A nanobody against a Neisseriales head decoration protein

The starting design is a nanobody that holds its three CDR loops against a head decoration protein from a Neisseriales bacterium, or possibly one domain of it. All structures and binding effects here are model predictions, and experiments might show otherwise.

Target: MEVKMPNVFKDEYQNYDNLLTEATVKYTTGTETLQKGNKLKRGAVLGYISGTDKVTLVNKGATDTSKSVYCILATDIDATDKDMVVPVYYSGGFNTRNLTFGGNDTYKDHKLSARLVSIFFNSIPRG

Starting design: QVQLVESGGGLVQPGGSLRLSCVASGFTYSFYIMNWFRQAPGKEREFVAGVQGFYDEIYYADSVKGRFTVSRDDAKNTVYLQMNSLKPEDTGVYYCKRRERGRSDSLWGQGTQVTVSS

Co-folded model of the target and the binder:
């Protein structure tokens, strides 16, 4: 039994037996059309609207497909008066403190479904 | 390349039923959006129903809710549109449209004619 604790965090927990893979999920990106009526900040969590091929702020209470996580907004945007083509993330790890959701939703409402599409909500301690 | 082929259209009397199929061939990804659209003569193409394949989340236009049902068979790479209680206003060419998450382009099928008349 090895109890050499001071050095264990870095050198001895490395992937010396190749069991471990890269710890970070790759960020993949693209563009989507944000539906008019949305004024959002970078980190807004977006759902997809079947029929229009647009995205809008995710809302668990929606009666369409926008109730489920599709992508994450990559920039601040004001689409109040018109649809806007916007940059988005399709995958990666995101700090829950920087995410926004529609209605009364929190990251806990969407964590499992987002994970299924390679979007991971990470609660990072205040630093 | 993904290719889409619709089938199952035809002539039916009001109150009748039809089942449309949209078969996707080629390499496909597990997360996709498949939508049915229709176009009546002299009108713009309109959304009918759709599914997000991975979540199995389905949405219907108000005009078809309760009458049309979307389903799928992943083993056959096929999405179905079951159309019941058909009305003359359902007449048109029905198209399937596939969009994969992370791509901005969409693929369209060739369309299949549905005619509802007495």
């Amino acid at each position: 039994m090895e109890v050499k604790m001071p050095n264990v965090f870095k050198d001895e927990y490395q992937n010396y037996d190749n069991l471990l893979t890269e710890a970070t999920v790759k960020y993949t990106t693209g563009t989507e059309t944000l539906q008019k009526g949305n004024k959002l900040k970078r980190g807004a969590v977006l759902g997809y609207i079947s029929g229009t091929d647009k995205v809008t702020l995710v809302n668990k209470g929606a009666t369409d497909t926008s109730k489920s996580v599709y992508c994450i907004l990559a920039t601040d945007i004001d689409a109040t008066d018109k649809d806007m083509v916007v940059p988005v993330y399709y995958s990666g790890g995101f700090n829950t403190r920087n995410l926004t959701f529609g209605g009364n939703d929190t990251y806990k409402d969407h964590k499992l479904s987002a994970r299924l599409v390679s979007i991971f909500f990470n609660s990072i301690p205040r630093g | 390349q993904v290719q889409l082929v619709e089938s199952g259209g035809g002539l039916v009397q009001p109150g009748g039923s039809l089942r449309l199929s949209c078969v996707a061939s080629g390499f496909t990804y597990s997360f996709y959006i498949m939508n049915w659209f229709r176009q009546a003569p002299g009108k713009e193409r309109e959304f009918v129903a759709g599914v997000q394949g991975f979540y199995d989340e389905i949405y219907y236009a108000d005009s078809v809710k309760g009458r049309f049902t979307v389903s799928r068979d992943d083993a056959k790479n096929t999405v179905y549109l079951q159309m019941n209680s058909l009305k003359p206003e359902d007449t048109g060419v029905y198209y399937c449209k596939r969009r994969e998450r992370g791509r901005s382009d969409s693929l369209w099928g060739q369309g299949t004619q549905v005619t509802v008349s007495s």

Numbering is sequential along each chain and follows no antibody scheme. In CDR1, I33 rests on target Y48 and Y70, and N35 hydrogen-bonds to target S50. CDR2 stretches from target T65 to V117. In CDR3, K97 and R99 form salt bridges with target D53 and E32, while R101 lies along target Y70, Y90 and V117. Every mutation is made in the binder, on the best design so far.

1. G50A alters a CDR2 glycine with no steady target contact, and S106G a CDR3 serine that grazes target D53. Predicted affinity is much lower. The variant has no reliable pose, and the sparse original contacts do not explain why.

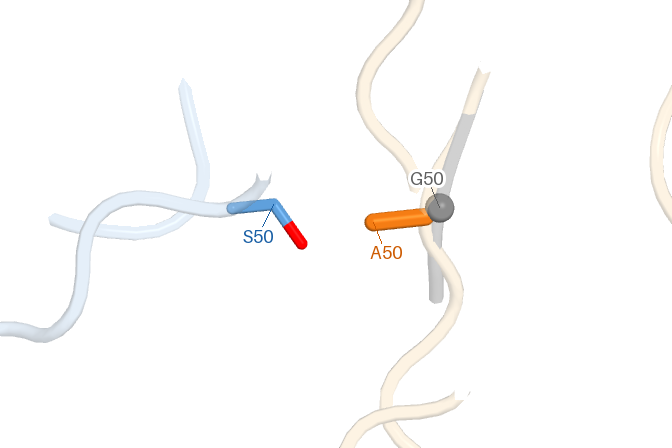
G50A near target S50, laid onto the earlier design's pose, with the old side chain gray, the new one orange and target residues blue. Each close-up shows one of several predicted models, with close polar atoms joined by dashes; some don't hold up in repeat predictions, and the text doesn't count them.

2. Y55F removes the hydroxyl from a tyrosine that touches target S68 and S113 and hydrogen-bonds to the V69 backbone. R101E reverses the charge of an arginine bonded to the backbone of target Y70, Y90 and V117. The variant comes out behind in the prediction, its position uncertain. Both mutations remove hydrogen-bond donors, so either could be responsible.

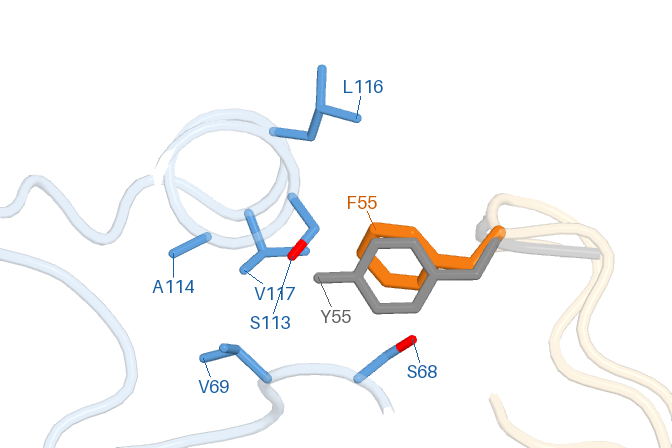
Y55F laid onto the earlier design's pose, near target S68, V69 and S113.

3. I33Y enlarges the residue resting on target Y48 and Y70, and Y59K replaces a ring lying against target D64 and T65. The calculation strongly disfavors the pair and yields no dependable pose. Crowding at 33 and lost ring contact at 59 are both plausible causes.

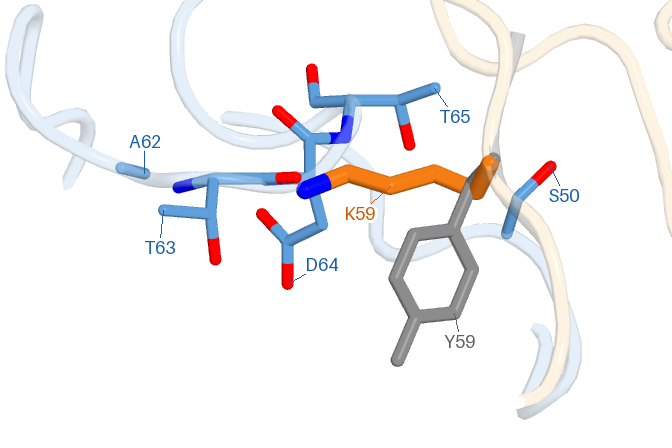
Y59K laid onto the earlier design's pose, beside target D64 and T65.

4. Y59G strips away the ring that meets target D64 and T65, while R99S shortens the salt-bridge partner of target E32. This variant is predicted to bind far worse and cannot be placed with confidence. Presumably such small residues cannot supply the missing surface and charge.

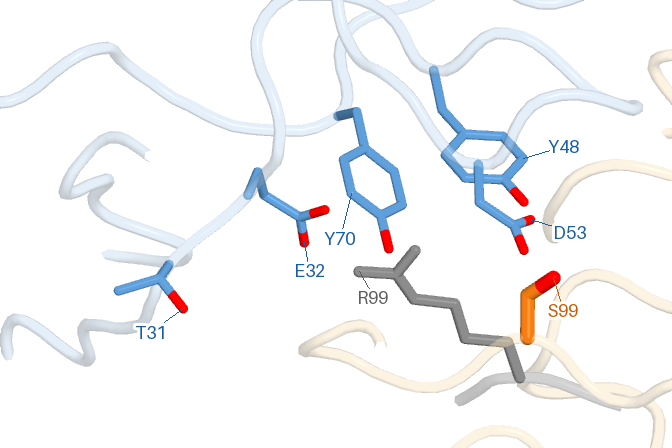
R99S laid onto the earlier design's pose, near target E32 and D53.

5. N35G removes the amide bonded to target S50, and R99V swaps the arginine paired with target E32 for a short hydrophobic residue. The modelled interface deteriorates sharply, leaving no trustworthy pose. Neither new side chain can hydrogen-bond, which may account for the loss.

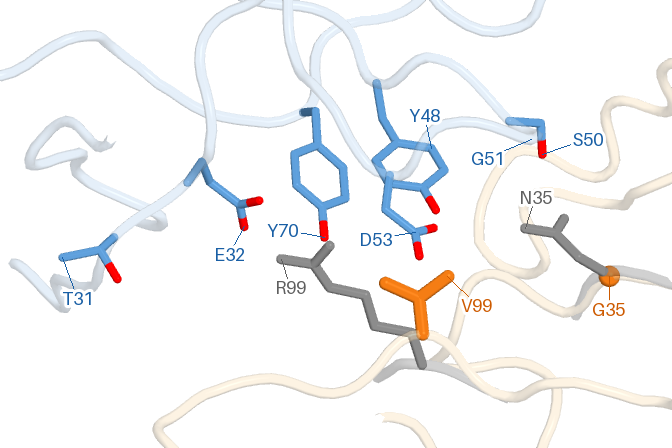
R99V and N35G laid onto the earlier design's pose, near target E32, Y48 and S50.

6. I33Y, at the contact with target Y48 and Y70, now accompanies Y59P, at the contact with target D64 and T65. Predicted affinity is lower, and the placement is unresolved. Proline may strain the CDR2 backbone besides removing the aromatic ring, but its effect cannot be separated from that of Y33.

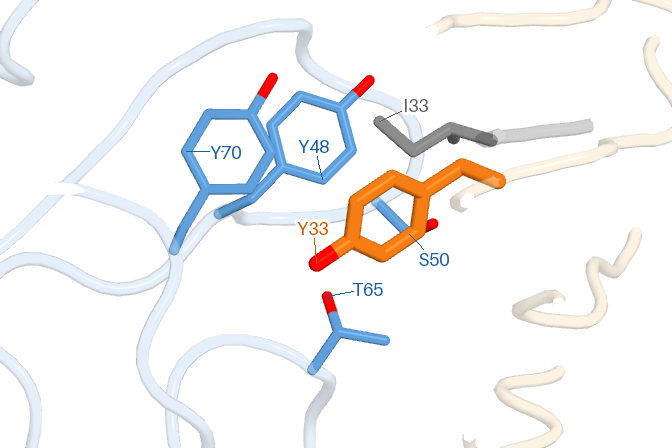
I33Y beside target Y48 and Y70.

7. Q52L replaces a CDR2 glutamine that touches target T65 and hydrogen-bonds to its backbone. R103S changes a CDR3 residue with no lasting contact. The variant is predicted to bind better, and both mutations are carried forward. L52 gives up the hydrogen bond but meets target Y48 as well as T65, while S103 still has no steady partner. Hydrophobic contact with the tyrosine ring is a likely benefit, although neither mutation is tested alone.

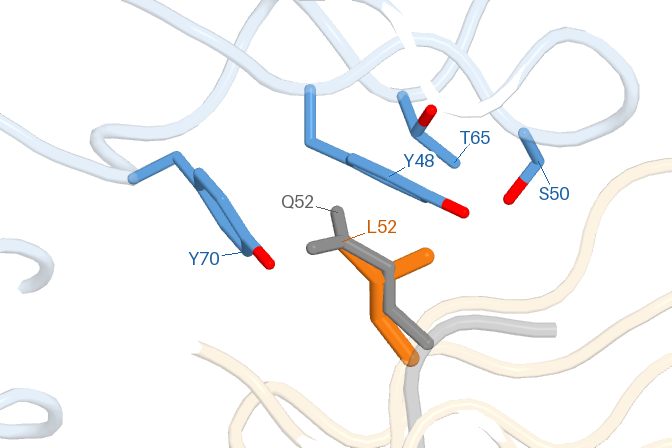
Q52L with target Y48 and T65.

8. I33Y again enlarges the neighbor of target Y48 and Y70. Y55P removes a tyrosine that now touches target S68, S113, L116 and V117 and bonds to the backbone of V69 and S113. The calculation disfavors this variant. Y33 keeps its partners, but P55 only brushes target L116. Binder N35 gains a bond to the target S50 backbone, while E57 and R101 lose theirs to target S68 and Y70. The vacated tyrosine site seems the likelier cause.

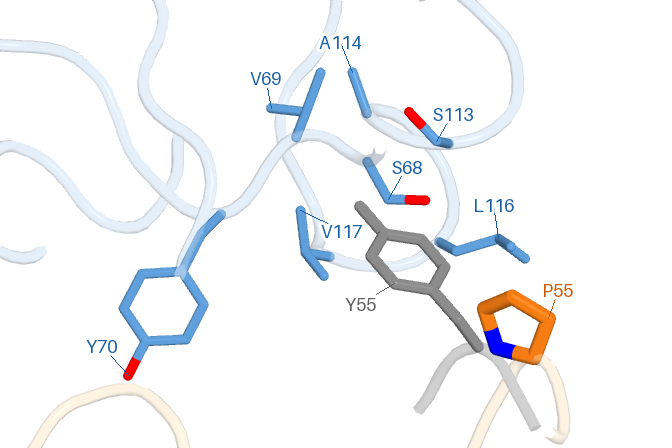
Y55P among target S68, V69, S113, L116 and V117.

9. Y55W puts a larger ring in that same site, and G102S adds a side chain where CDR3 skims target Y70 and Y90. The variant falls far behind in the prediction, with no credible pose. Tryptophan may not reproduce tyrosine's fit and hydrogen bonds, or the loop may need glycine's flexibility.

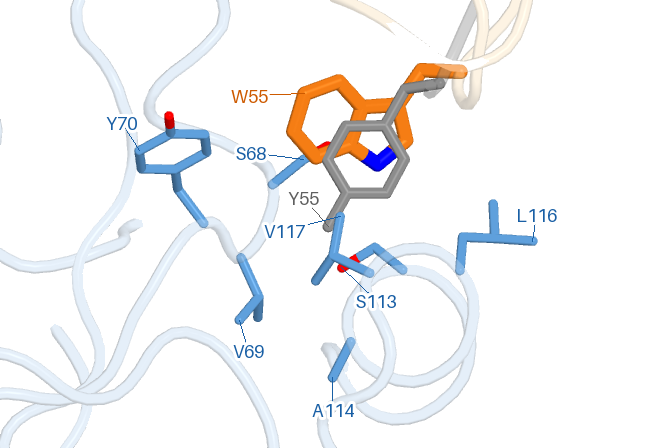
Y55W among target S68, V69, S113 and V117.

10. L52G deletes the side chain touching target Y48 and T65. R101M replaces the arginine bonded to the backbone of target Y70, Y90 and V117. Predicted affinity is far lower, and no clear arrangement emerges. Glycine probably leaves a gap, and methionine, though long, lacks arginine's hydrogen-bond donors.

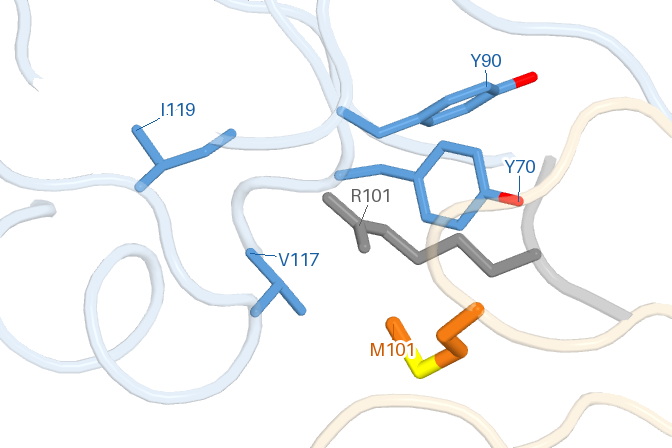
R101M near target Y70, Y90 and V117.

11. N35H changes an asparagine that by now only lightly touches target Y48, S50 and G51. E57D shortens the CDR2 acid bonded to target S68. The modelled interface improves, and this becomes the best design so far. H35 sits more fully against those same residues, while D57 touches target T65 and forms a salt bridge with K67. Binder Y59 loses contact with target T65. The closer fit or the new charge pair could explain the gain.

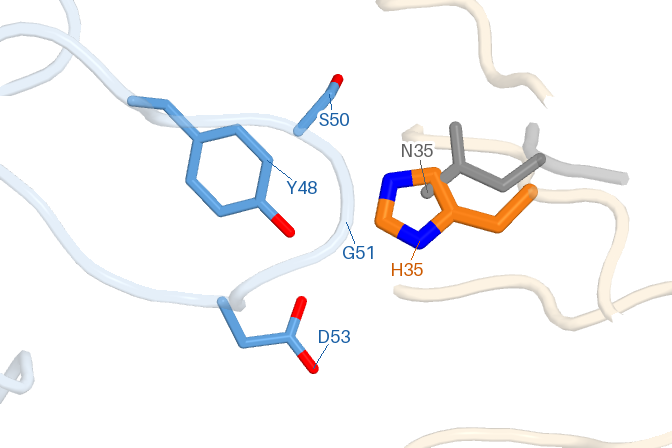
N35H against target Y48, S50 and G51.

12. H35N restores asparagine where histidine meets target Y48, S50 and G51, and G53T adds a side chain at a CDR2 position without steady contact. The variant comes out far ahead in the prediction, so both mutations are kept. N35 now hydrogen-bonds to target Y48, and T53 has no regular partner. Binder Y59 regains target T65 but leaves D64, and framework F47 leaves target S50. Threonine may steady the loop, though the contacts alone do not explain so large a gain.

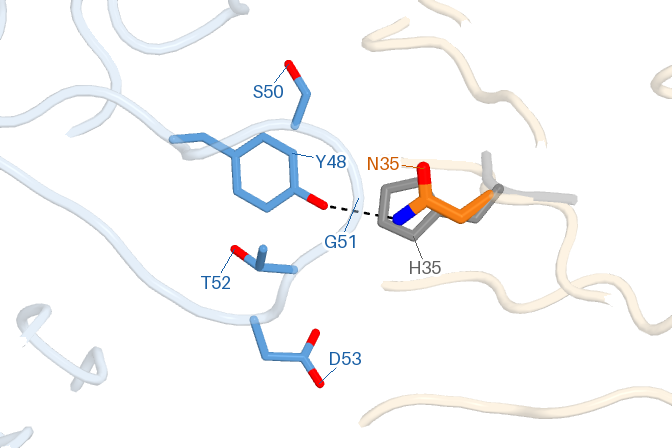
H35N beside target Y48, S50 and G51.

13. F31N replaces a CDR1 ring resting on target V117, and S103A alters a serine at the edge of target Y90. Predicted affinity is essentially unchanged, and neither mutation is kept. N31 just reaches target L116, A103 has no steady contact, and binder R99 loses a salt bridge to target D53. These contacts appear less critical, unless opposing effects cancel.

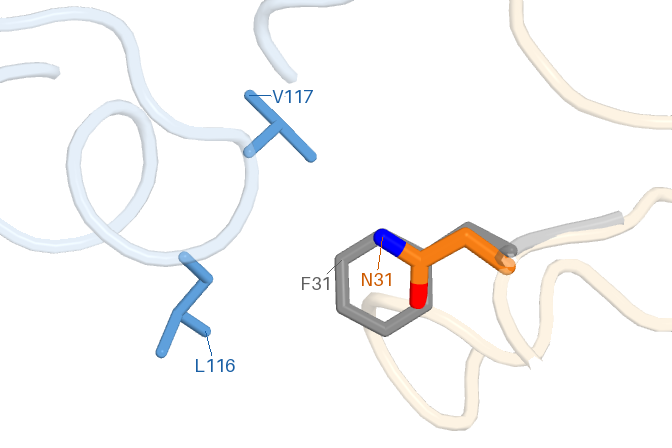
F31N near target L116 and V117.

14. L52R puts a charge where leucine meets target Y48 and T65, and Y59E puts another where tyrosine covers target S50 and T65. The pair is heavily disfavored by the calculation. Both new residues touch target T65, with R52 bonding to its backbone, but they let go of Y48 and S50. Binder N35 loses its bond to target Y48, and D57 its bridge to target K67. New contacts from binder F47 and R99 evidently do not compensate, suggesting that this patch suits uncharged side chains.

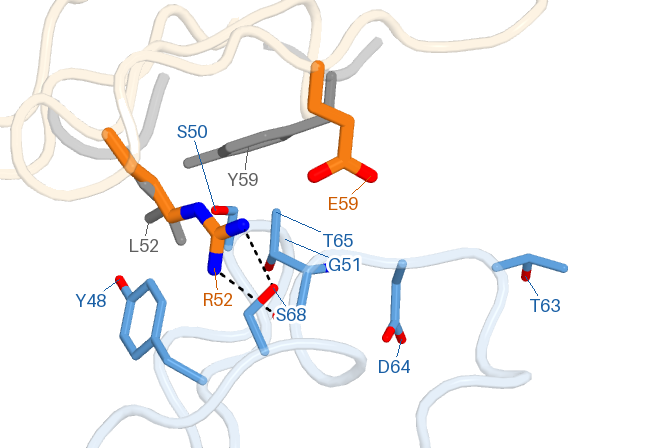
Y59E and L52R near target Y48, S50 and T65.

15. Y59R replaces the ring on target S50 and T65, and R99S removes the arginine bridging target E32 and D53. The variant is predicted to bind much worse. R59 keeps those contacts, reaches target D64 and bonds to the T63 backbone, but brings its positive charge close to K67. S99 scarcely reaches target D53. Despite added contacts from binder F37 and D57, the D57 bridge to target K67 and the F31 contact with target V117 disappear. Repulsion and lost charge pairs probably outweigh the additions.

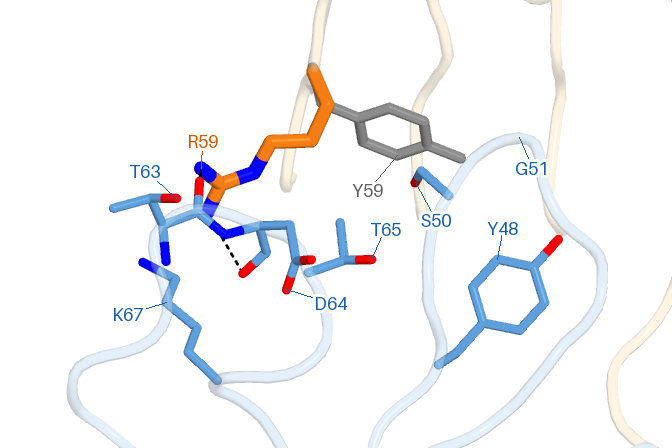
Y59R near target S50, T63, T65 and K67.

The best design overall is variant 12, carrying Q52L, G53T, E57D and R103S. It is predicted to bind far better than the start, with a confidently modelled interface.

Final design: QVQLVESGGGLVQPGGSLRLSCVASGFTYSFYIMNWFRQAPGKEREFVAGVLTFYDDIYYADSVKGRFTVSRDDAKNTVYLQMNSLKPEDTGVYYCKRRERGSSDSLWGQGTQVTVSS

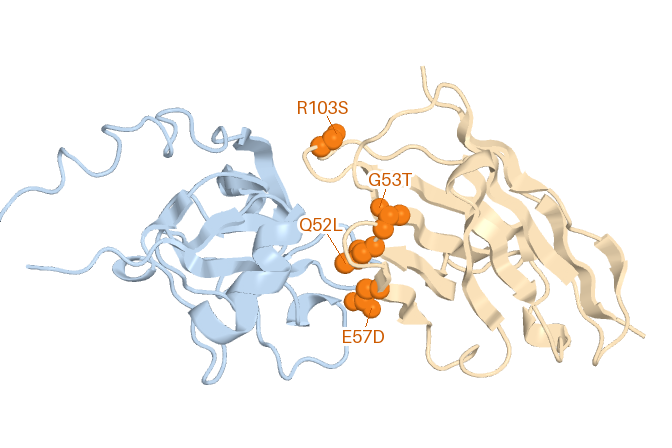
The whole final complex, with the target pale blue, the binder pale orange and side chains that differ from the start as orange spheres.

The predictions favor a binder that meets the target's Y48 and Y70 region with aliphatic side chains, I33 and L52, and a hydrogen-bonding N35. They favor tyrosine at binder 55, reaching the backbone of target V69 and S113, and at 59, covering target S50 and T65. Binder R101 offers hydrogen-bond donors to the backbone of target Y70, Y90 and V117. Charges are matched, with binder K97 and R99 facing target D53, R99 also facing E32, and binder D57 facing target K67. Threonine at binder 53 accompanies the largest predicted gain, while positions 31 and 103 look tolerant.

The calculations argue against replacing Y55, Y59, R99 or R101, against tyrosine at 33, and against glycine or arginine at 52. Because every variant pairs two mutations, each of these preferences remains an inference.